The target was an exonuclease domain-containing protein from the Bacillus cereus group.

Target sequence: MDRDQFVLLDTETIGLTLTDQIIEISVIDLNGNILLNSLVKPTINIPAEAASIHGITNAMVHDAPSWKAIYKELREVTVGKTLLIYNDEYDIGMIENTCIANKIEFKNLRILNPNVL

Starting minibinder sequence: MKELVENQYEIVKTLISAMEKNPGDKRLVRRLMRLAEDIVYDLEEEFEEYKAKNAGTSGSDDEEEDEEMAKLIAAMMKLIEKYKQ

Predicted starting complex, target first:
Amino acid sequence: MDRDQFVLLDTETIGLTLTDQIIEISVIDLNGNILLNSLVKPTINIPAEAASIHGITNAMVHDAPSWKAIYKELREVTVGKTLLIYNDEYDIGMIENTCIANKIEFKNLRILNPNVL
Amino acid sequence: MKELVENQYEIVKTLISAMEKNPGDKRLVRRLMRLAEDIVYDLEEEFEEYKAKNAGTSGSDDEEEDEEMAKLIAAMMKLIEKYKQ
Repeated sequence: MDRDQFVLLDTETIGLTLTDQIIEISVIDLNGNILLNSLVKPTINIPAEAASIHGITNAMVHDAPSWKAIYKELREVTVGKTLLIYNDEYDIGMIENTCIANKIEFKNLRILNPNVL
Repeated sequence: MKELVENQYEIVKTLISAMEKNPGDKRLVRRLMRLAEDIVYDLEEEFEEYKAKNAGTSGSDDEEEDEEMAKLIAAMMKLIEKYKQ
């Protein structure tokens, strides 16, 4: 595995449905350095039940960056790289949904699930 | 199977390194630990299924390779347990 070509991606979402949005995202290089780690302000309220599970409340995301700002940064830190995502179908779907909710065009990302290498 | 175990070992080491570099970010540490645990526990289950499918076909090369994989999985478990303490 060429360490320079890959970054790891992980997200947290409001809930588990296909219409939920990303509220936290991290991108880590294969040397353990954090390239992106941020809360994300969603376009809807976080239900109390969801917050009880993942610990992210509406107060926590009130002043967090918008997905527009975060998606721009995500694109910048992943230029020329393949994103390693263990839960790839779910996380890609959430990126798409969060783009739709924020009226942002989803652009192709190079993805690889390490379990199928 | 061996390539999968070796790749997951590199990823688990990366996750531990990120946690060690950011010990005060408790949300990050919790998420990365959960991912590392999921990787290792899923891999252990897959390895046991692999061994069951290959039972009774063992040569000395197969047993040596299985032992190497078992050692890497055990090493990942030790890394996780060490960091949780």

All structures, and all judgments of whether a mutation strengthened, weakened or preserved binding, were computed rather than measured.

## Trial 1

The binder mutations Asn7Asp, Lys21Arg and Lys71Ala left predicted affinity about the same, so the starting design remained the incumbent, the best design so far. In helix 1, Asp7 kept contact with target Met1 but lost target Leu117. Arg21, another long, positive side chain, reproduced lysine's hydrogen bonds to the target's Asn33 and Asn31 backbone. Position 71, in helix 3, had no lasting contact either way.

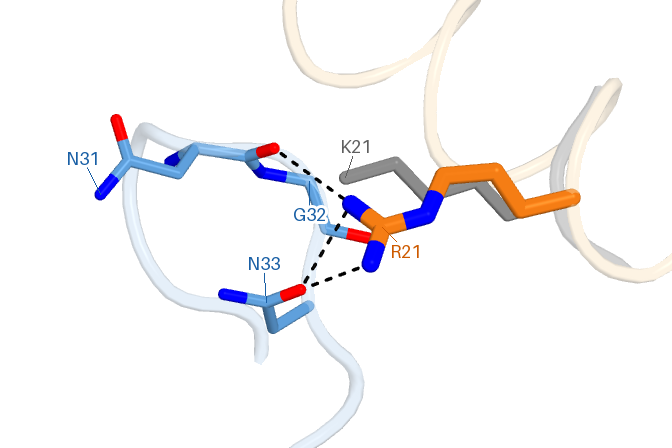
Lys21Arg is shown with the old side chain in gray, the new one in orange and target Asn31, Gly32 and Asn33 in blue. In every panel, a dashed line is a polar contact in that particular model; only those that persist from model to model count as bonds in the text.

## Trial 2

Ser17His, Ala18Leu and Leu35Phe made no appreciable difference to predicted affinity and were dropped. His17, like serine, only grazed the target. Leu18 additionally reached target Ile34, and Phe35, in helix 2, added target Leu8 and Pro114. However, binder Gln8 and Ile11 lost contact with target Tyr86, so the bulkier residues may simply have traded one set of contacts for another.

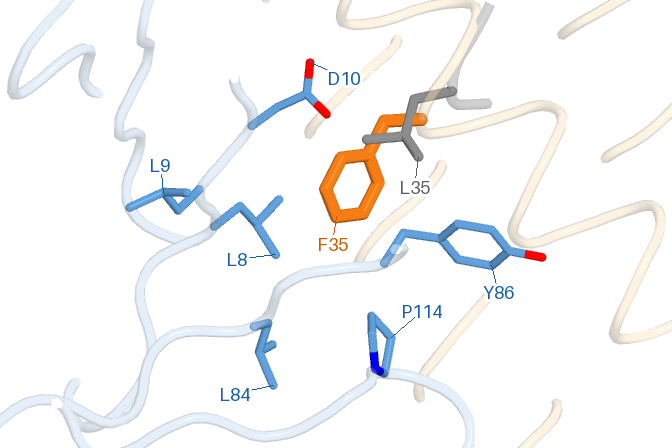
Leu35Phe is shown among target Leu8, Leu84, Tyr86 and Pro114.

## Trial 3

With Glu10Gln alone, predicted affinity was essentially unchanged, and the incumbent stood. Neutralizing this helix 1 residue removed its salt bridge to target Arg3 and left only glancing contacts. The bridge apparently contributed little, as is common when water competes for both charges.

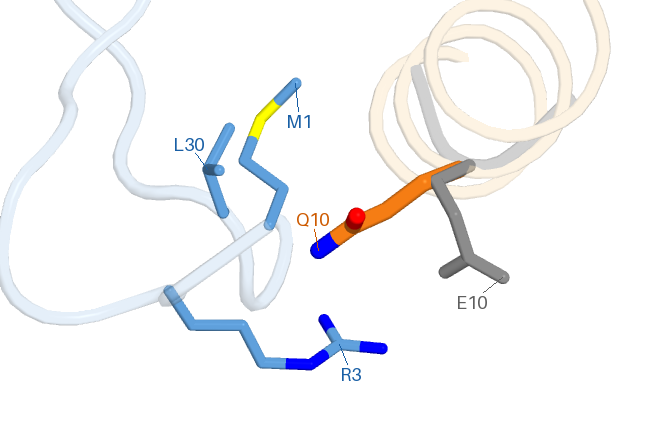
Glu10Gln is shown beside target Met1, Arg3 and Leu30.

## Trial 4

Glu45Arg had no clear effect on predicted affinity and was not kept. Neither side chain at this helix 2 position touched the target consistently, which probably explains why even a charge reversal was tolerated.

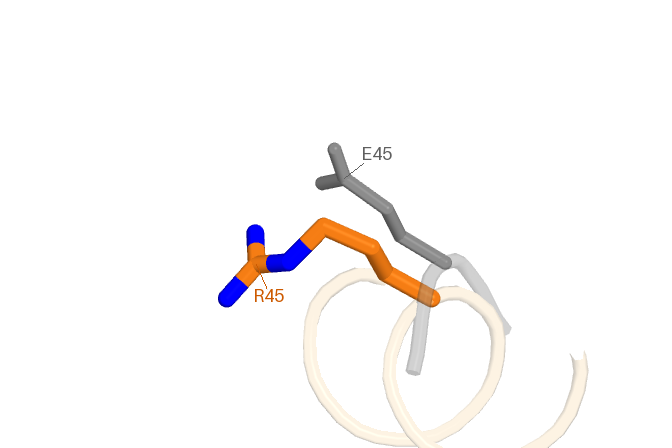
Glu45Arg is shown with no target residue near enough to draw.

## Trial 5

Leu4Ser, Thr14Tyr and Arg27Leu gave far lower predicted affinity and were rejected. The complex could not be modelled reliably, so only the old contacts offered clues. Leu4 had rested on target Asn115, and Thr14 had hydrogen-bonded to the backbone of target Leu30. Arg27, in helix 2, had formed a salt bridge with target Glu24, which leucine cannot do. Lost packing, crowding by tyrosine or lost charge pairing could each have contributed.

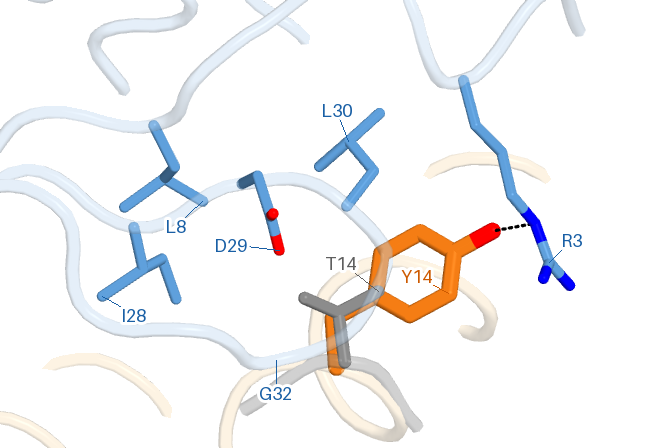
Thr14Tyr is shown near target Leu8, Ile28 and Leu30.

## Trial 6

Predicted affinity held steady with Asn7Gln, which was set aside. The longer amide kept its contacts with target Met1 and Leu117 and added a hydrogen bond to the backbone of target Pro114. That bond may only have repaid the cost of displacing water and ordering a flexible side chain.

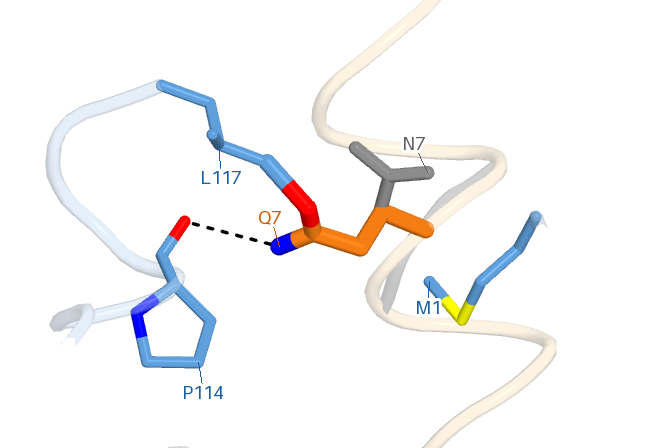
Asn7Gln is shown with target Met1, Pro114 and Leu117.

## Trial 7

Glu10Gln, Ser17Ile and Asp42Asn gave higher predicted affinity, and this variant became the incumbent. Gln10 exchanged the salt bridge to target Arg3 for a hydrogen bond to the backbone of target Met1. Ile17 settled against target Gly32, which serine had only brushed; glycine leaves its backbone open for a nonpolar side chain to cover. Position 42, in helix 2, had no persistent contact before or after. Since Glu10Gln alone had been neutral, the gain presumably needed at least one of the other mutations.

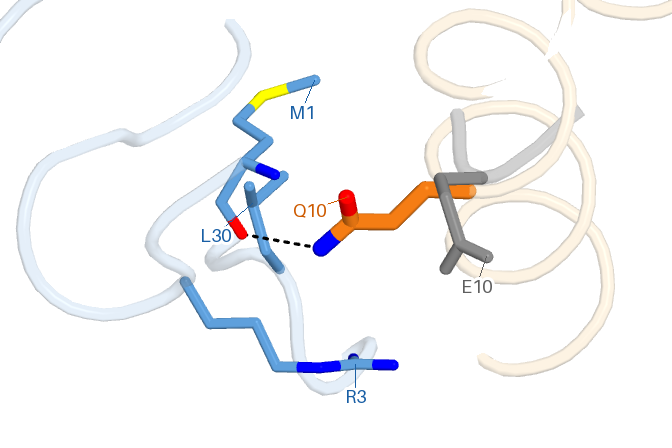
Glu10Gln is shown near target Met1, Arg3 and Leu30.

## Trial 8

Asn7Asp left predicted affinity level with the new incumbent's and was not adopted. Aspartate, nearly identical to asparagine in shape, still lay against target Met1 and Leu117, suggesting that the added charge mattered little here.

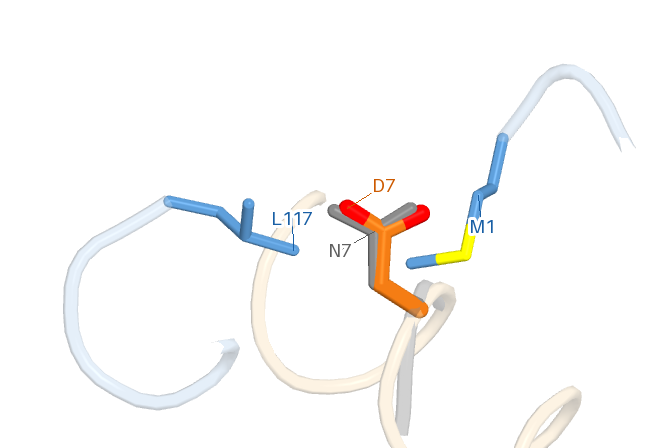
Asn7Asp is shown beside target Met1 and Leu117.

## Trial 9

Combining Asn7Asp, Lys21Arg and Leu32Phe produced similar predicted affinity, so the incumbent stayed. Asp7 and Arg21 gained hydrogen bonds to the target backbone at Met1 and Gly32, respectively, and Phe32, in helix 2, reached target Ser26 as well as Ile28. Losses elsewhere may have offset these gains, including binder Gln10's hydrogen bond and binder Ala18's contact with target Ile28.

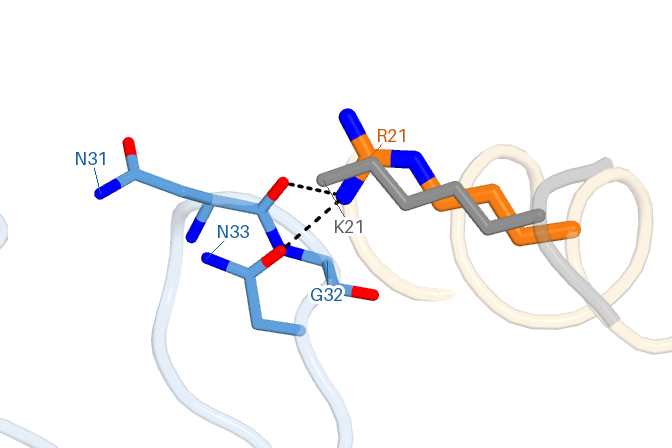
Lys21Arg is shown with target Asn31, Gly32 and Asn33.

## Trial 10

Thr14Ala scarcely altered predicted affinity and was not carried forward. Alanine still touched target Leu30 but had no hydroxyl to bond with its backbone. That hydrogen bond therefore seemed dispensable, with a small side chain sufficient for the packing.

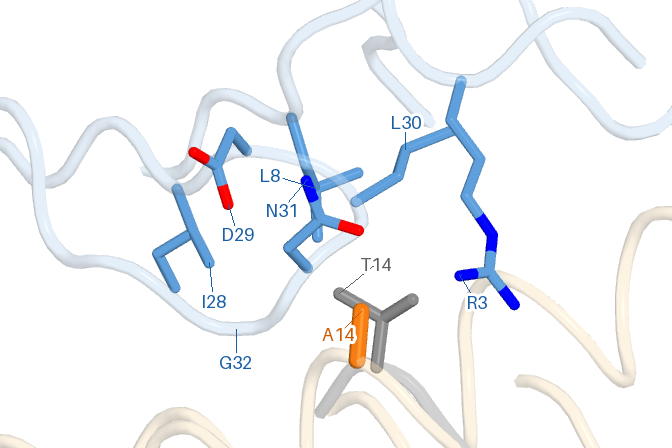
Thr14Ala is shown near target Ile28, Leu30 and Asn31.

## Trial 11

Predicted affinity was far lower with Gln8Met, Leu28Gln and Arg31Glu, and all were discarded. No trustworthy bound arrangement emerged. In the incumbent, Gln8 hydrogen-bonded to target Tyr86 and Asn115, Leu28 lay against target Ile34, and Arg31 extended from helix 2 to form salt bridges with target Asp10 and Glu24. Glutamate would probably be repelled by those acids, although its effect could not be separated from those of the other mutations.

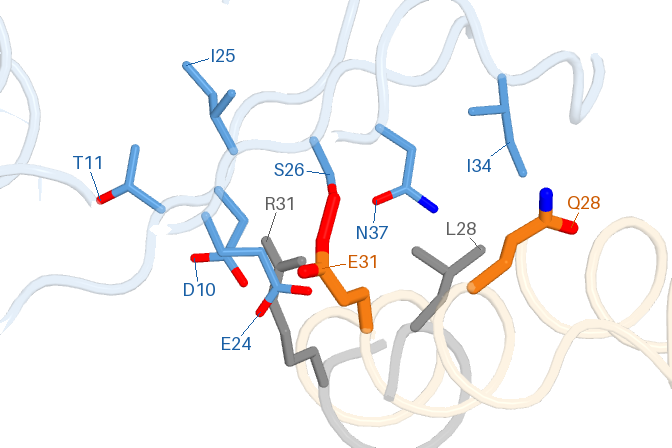
Arg31Glu and Leu28Gln are shown with target Asp10, Glu24, Ser26 and Ile34.

## Trial 12

On its own, Leu32Phe left predicted affinity much as it was, and leucine was retained. The ring again touched target Ser26 and Ile28, while binder Ala18 again lost target Ile28 and binder Gln10 lost its hydrogen bond. The extra bulk seemed merely to redistribute contacts.

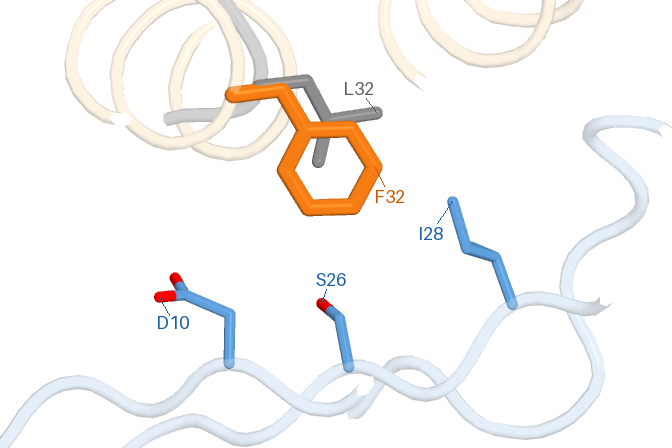
Leu32Phe is shown beside target Asp10, Ser26 and Ile28.

## Trial 13

Leu4Met, Thr14Trp and Leu35Glu led to much lower predicted affinity and were rejected. Met4 preserved the contact with target Asn115. Trp14 spread across target Met1, Leu30 and Leu84 but lost the backbone hydrogen bond. Glu35 gave up packing against target Tyr86 and brought a negative charge close to target Asp10, while binder Gln8 also lost hold of that tyrosine. Repulsion and lost packing were plausible causes, as was tryptophan's bulk, given that alanine had managed without the same hydrogen bond.

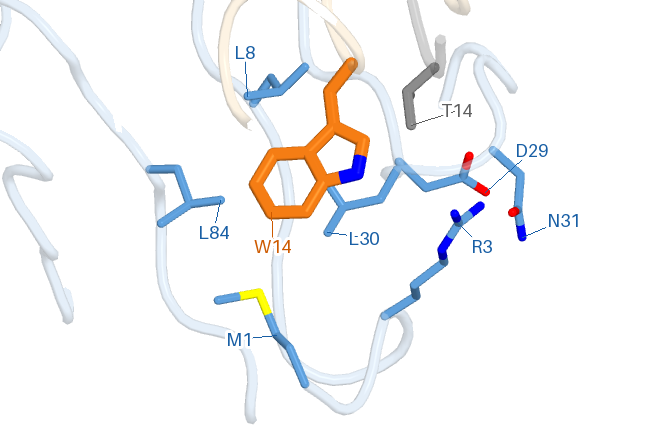
Thr14Trp is shown among target Met1, Leu30 and Leu84.

## Trial 14

After Gln8His, Thr14Ala and Ile17Ser, predicted affinity was comparable, and the incumbent remained. His8 preserved the hydrogen bonds to target Tyr86 and Asn115 and added packing against target Pro114 and Asn115. Ala14 still touched target Leu30, and Ser17 replaced packing on target Gly32 with a hydrogen bond to the backbone of target Asn31. Isoleucine thus appeared replaceable, at least in this combination.

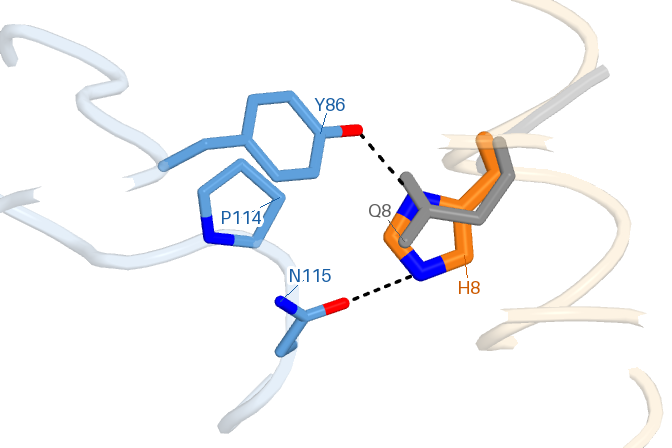
Gln8His is shown with target Tyr86, Pro114 and Asn115.

## Trial 15

A variant carrying Gln10Phe, Leu15Ile and Leu28Arg had far lower predicted affinity and was discarded. Phe10 traded its hydrogen bond for packing against target Met1, Arg3 and Leu30, while Ile15 stayed on target Leu8. Arg28 left target Ile34 to hydrogen-bond with target Asn37, and binder Arg31 lost its bond to the backbone of target Asp10. Replacing a nonpolar contact with another positive charge between binder Arg27 and Arg31 may have disturbed this region, though no mutation was isolated.

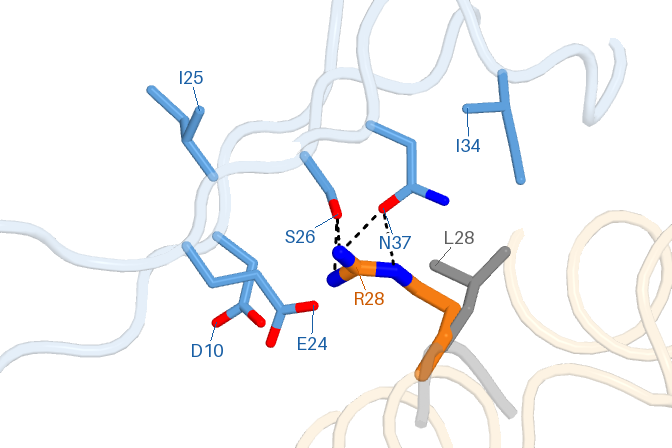
Leu28Arg is shown near target Glu24, Ile34 and Asn37.

## Trial 16

Lys21Arg by itself brought no real change in predicted affinity and was not kept. Arginine maintained the hydrogen bonds to the target's Asn33 and Asn31 backbone and also reached its Gly32 backbone. Either long hydrogen-bond donor seemed adequate for this target loop.

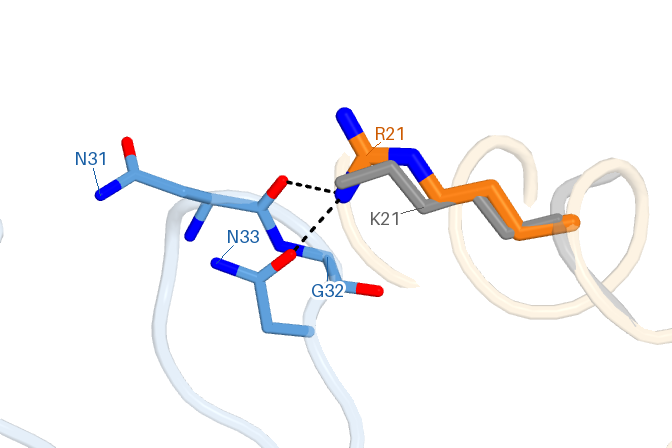
Lys21Arg is shown beside target Asn31, Gly32 and Asn33.

## Trial 17

Ile17His, Arg27Lys and Arg31Asn lowered predicted affinity, leaving the incumbent in place. His17 only skimmed target Gly32. Lys27 kept its charge but lost the salt bridge to target Glu24 and the contact with target Met60. The short, neutral Asn31 hydrogen-bonded to target Glu24 but made none of arginine's salt bridges. Weaker pairing with the target's acids was a likely explanation.

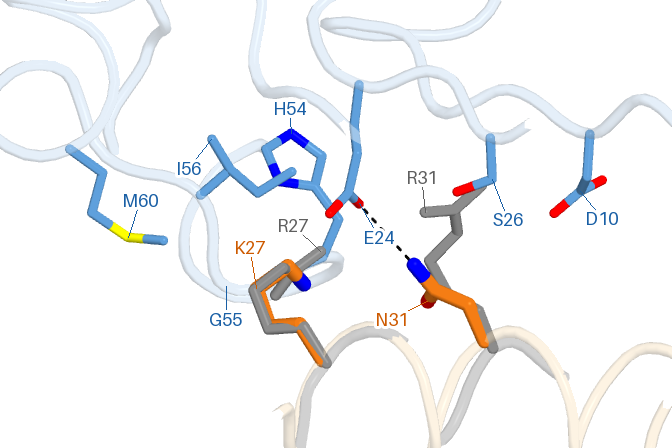
Arg27Lys and Arg31Asn are shown with target Asp10, Glu24, Ile56 and Met60.

## Trial 18

With Arg27Met, Arg31Leu and Leu32Met, predicted affinity was lower, and the set was dropped. Met27 still rested on target Ile56 and Met60, and Leu31 touched target Asp10 and Glu24, but neither could form a salt bridge. Met32 hardly reached target Ile28. Nonpolar contact apparently could not make up for these losses, even with a new salt bridge from binder Arg30 to target Glu12.

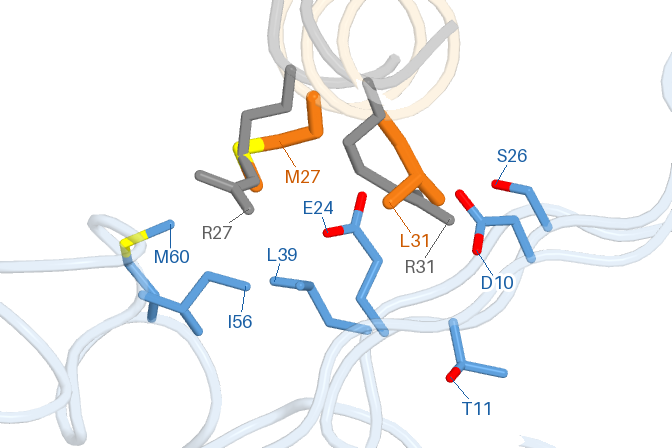
Arg31Leu and Arg27Met are shown with target Asp10, Glu24, Ile56 and Met60.

## Trial 19

Ile39Ala gave higher predicted affinity and was carried into the incumbent. This helix 2 position still touched target Tyr86 despite its smaller side chain. Binder Ile11 gained contact with target Leu84, while binder Asn7 lost target Leu117. Alanine may have eased crowding at the tyrosine or stabilized the helix. The contacts did not settle the matter, since Ile11 had made the same gain in neutral trials.

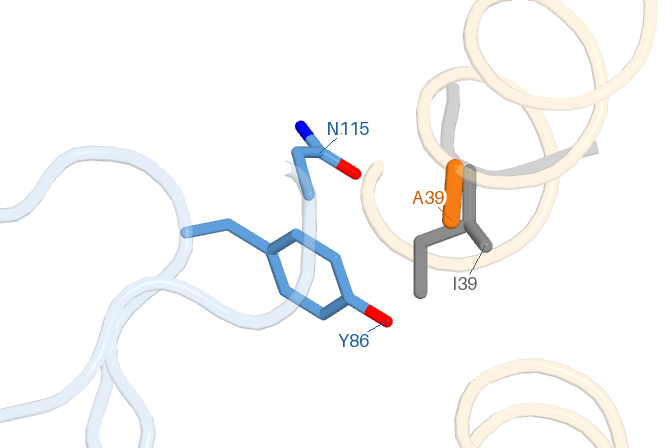
Ile39Ala is shown beside target Tyr86 and Asn115.

## What the predictions favored

The best design came from trial 19 and carried Glu10Gln, Ser17Ile, Ile39Ala and Asp42Asn. Its predicted affinity was far higher than the starting design's, and its interface was modelled with confidence.

Final sequence: MKELVENQYQIVKTLIIAMEKNPGDKRLVRRLMRLAEDAVYNLEEEFEEYKAKNAGTSGSDDEEEDEEMAKLIAAMMKLIEKYKQ

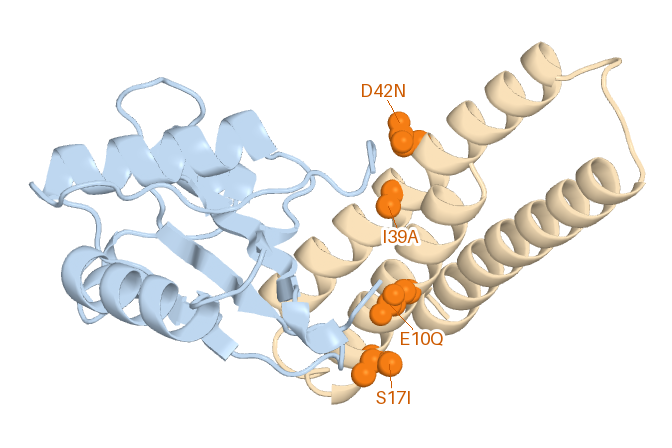
The final complex is shown with the target in pale blue, the binder in pale orange and side chains that differ from the start as orange spheres.

The predictions favored arginines at binder positions 27 and 31, facing the acidic patch of target Asp10 and Glu24. Beside them lay a nonpolar surface of binder Ile11, Leu15, Ala18, Leu32 and Leu35, covering target Leu8, Ile28, Leu84 and Tyr86. Near that tyrosine, alanine was preferred to isoleucine at binder position 39. Hydrogen bonds from glutamine or histidine at binder position 8, and lysine or arginine at 21, completed the main interface. Threonine or alanine sufficed at 14, and extra bulk at 18, 32 or 35 brought no evident benefit.

The predictions disfavored variants that replaced the arginine at binder position 27 or 31, put a large aromatic residue at 14, made 28 polar or charged, or placed an acid at 35 near target Asp10. Each of these was tested only alongside other mutations, so they emerged as likely features to avoid rather than individually established causes.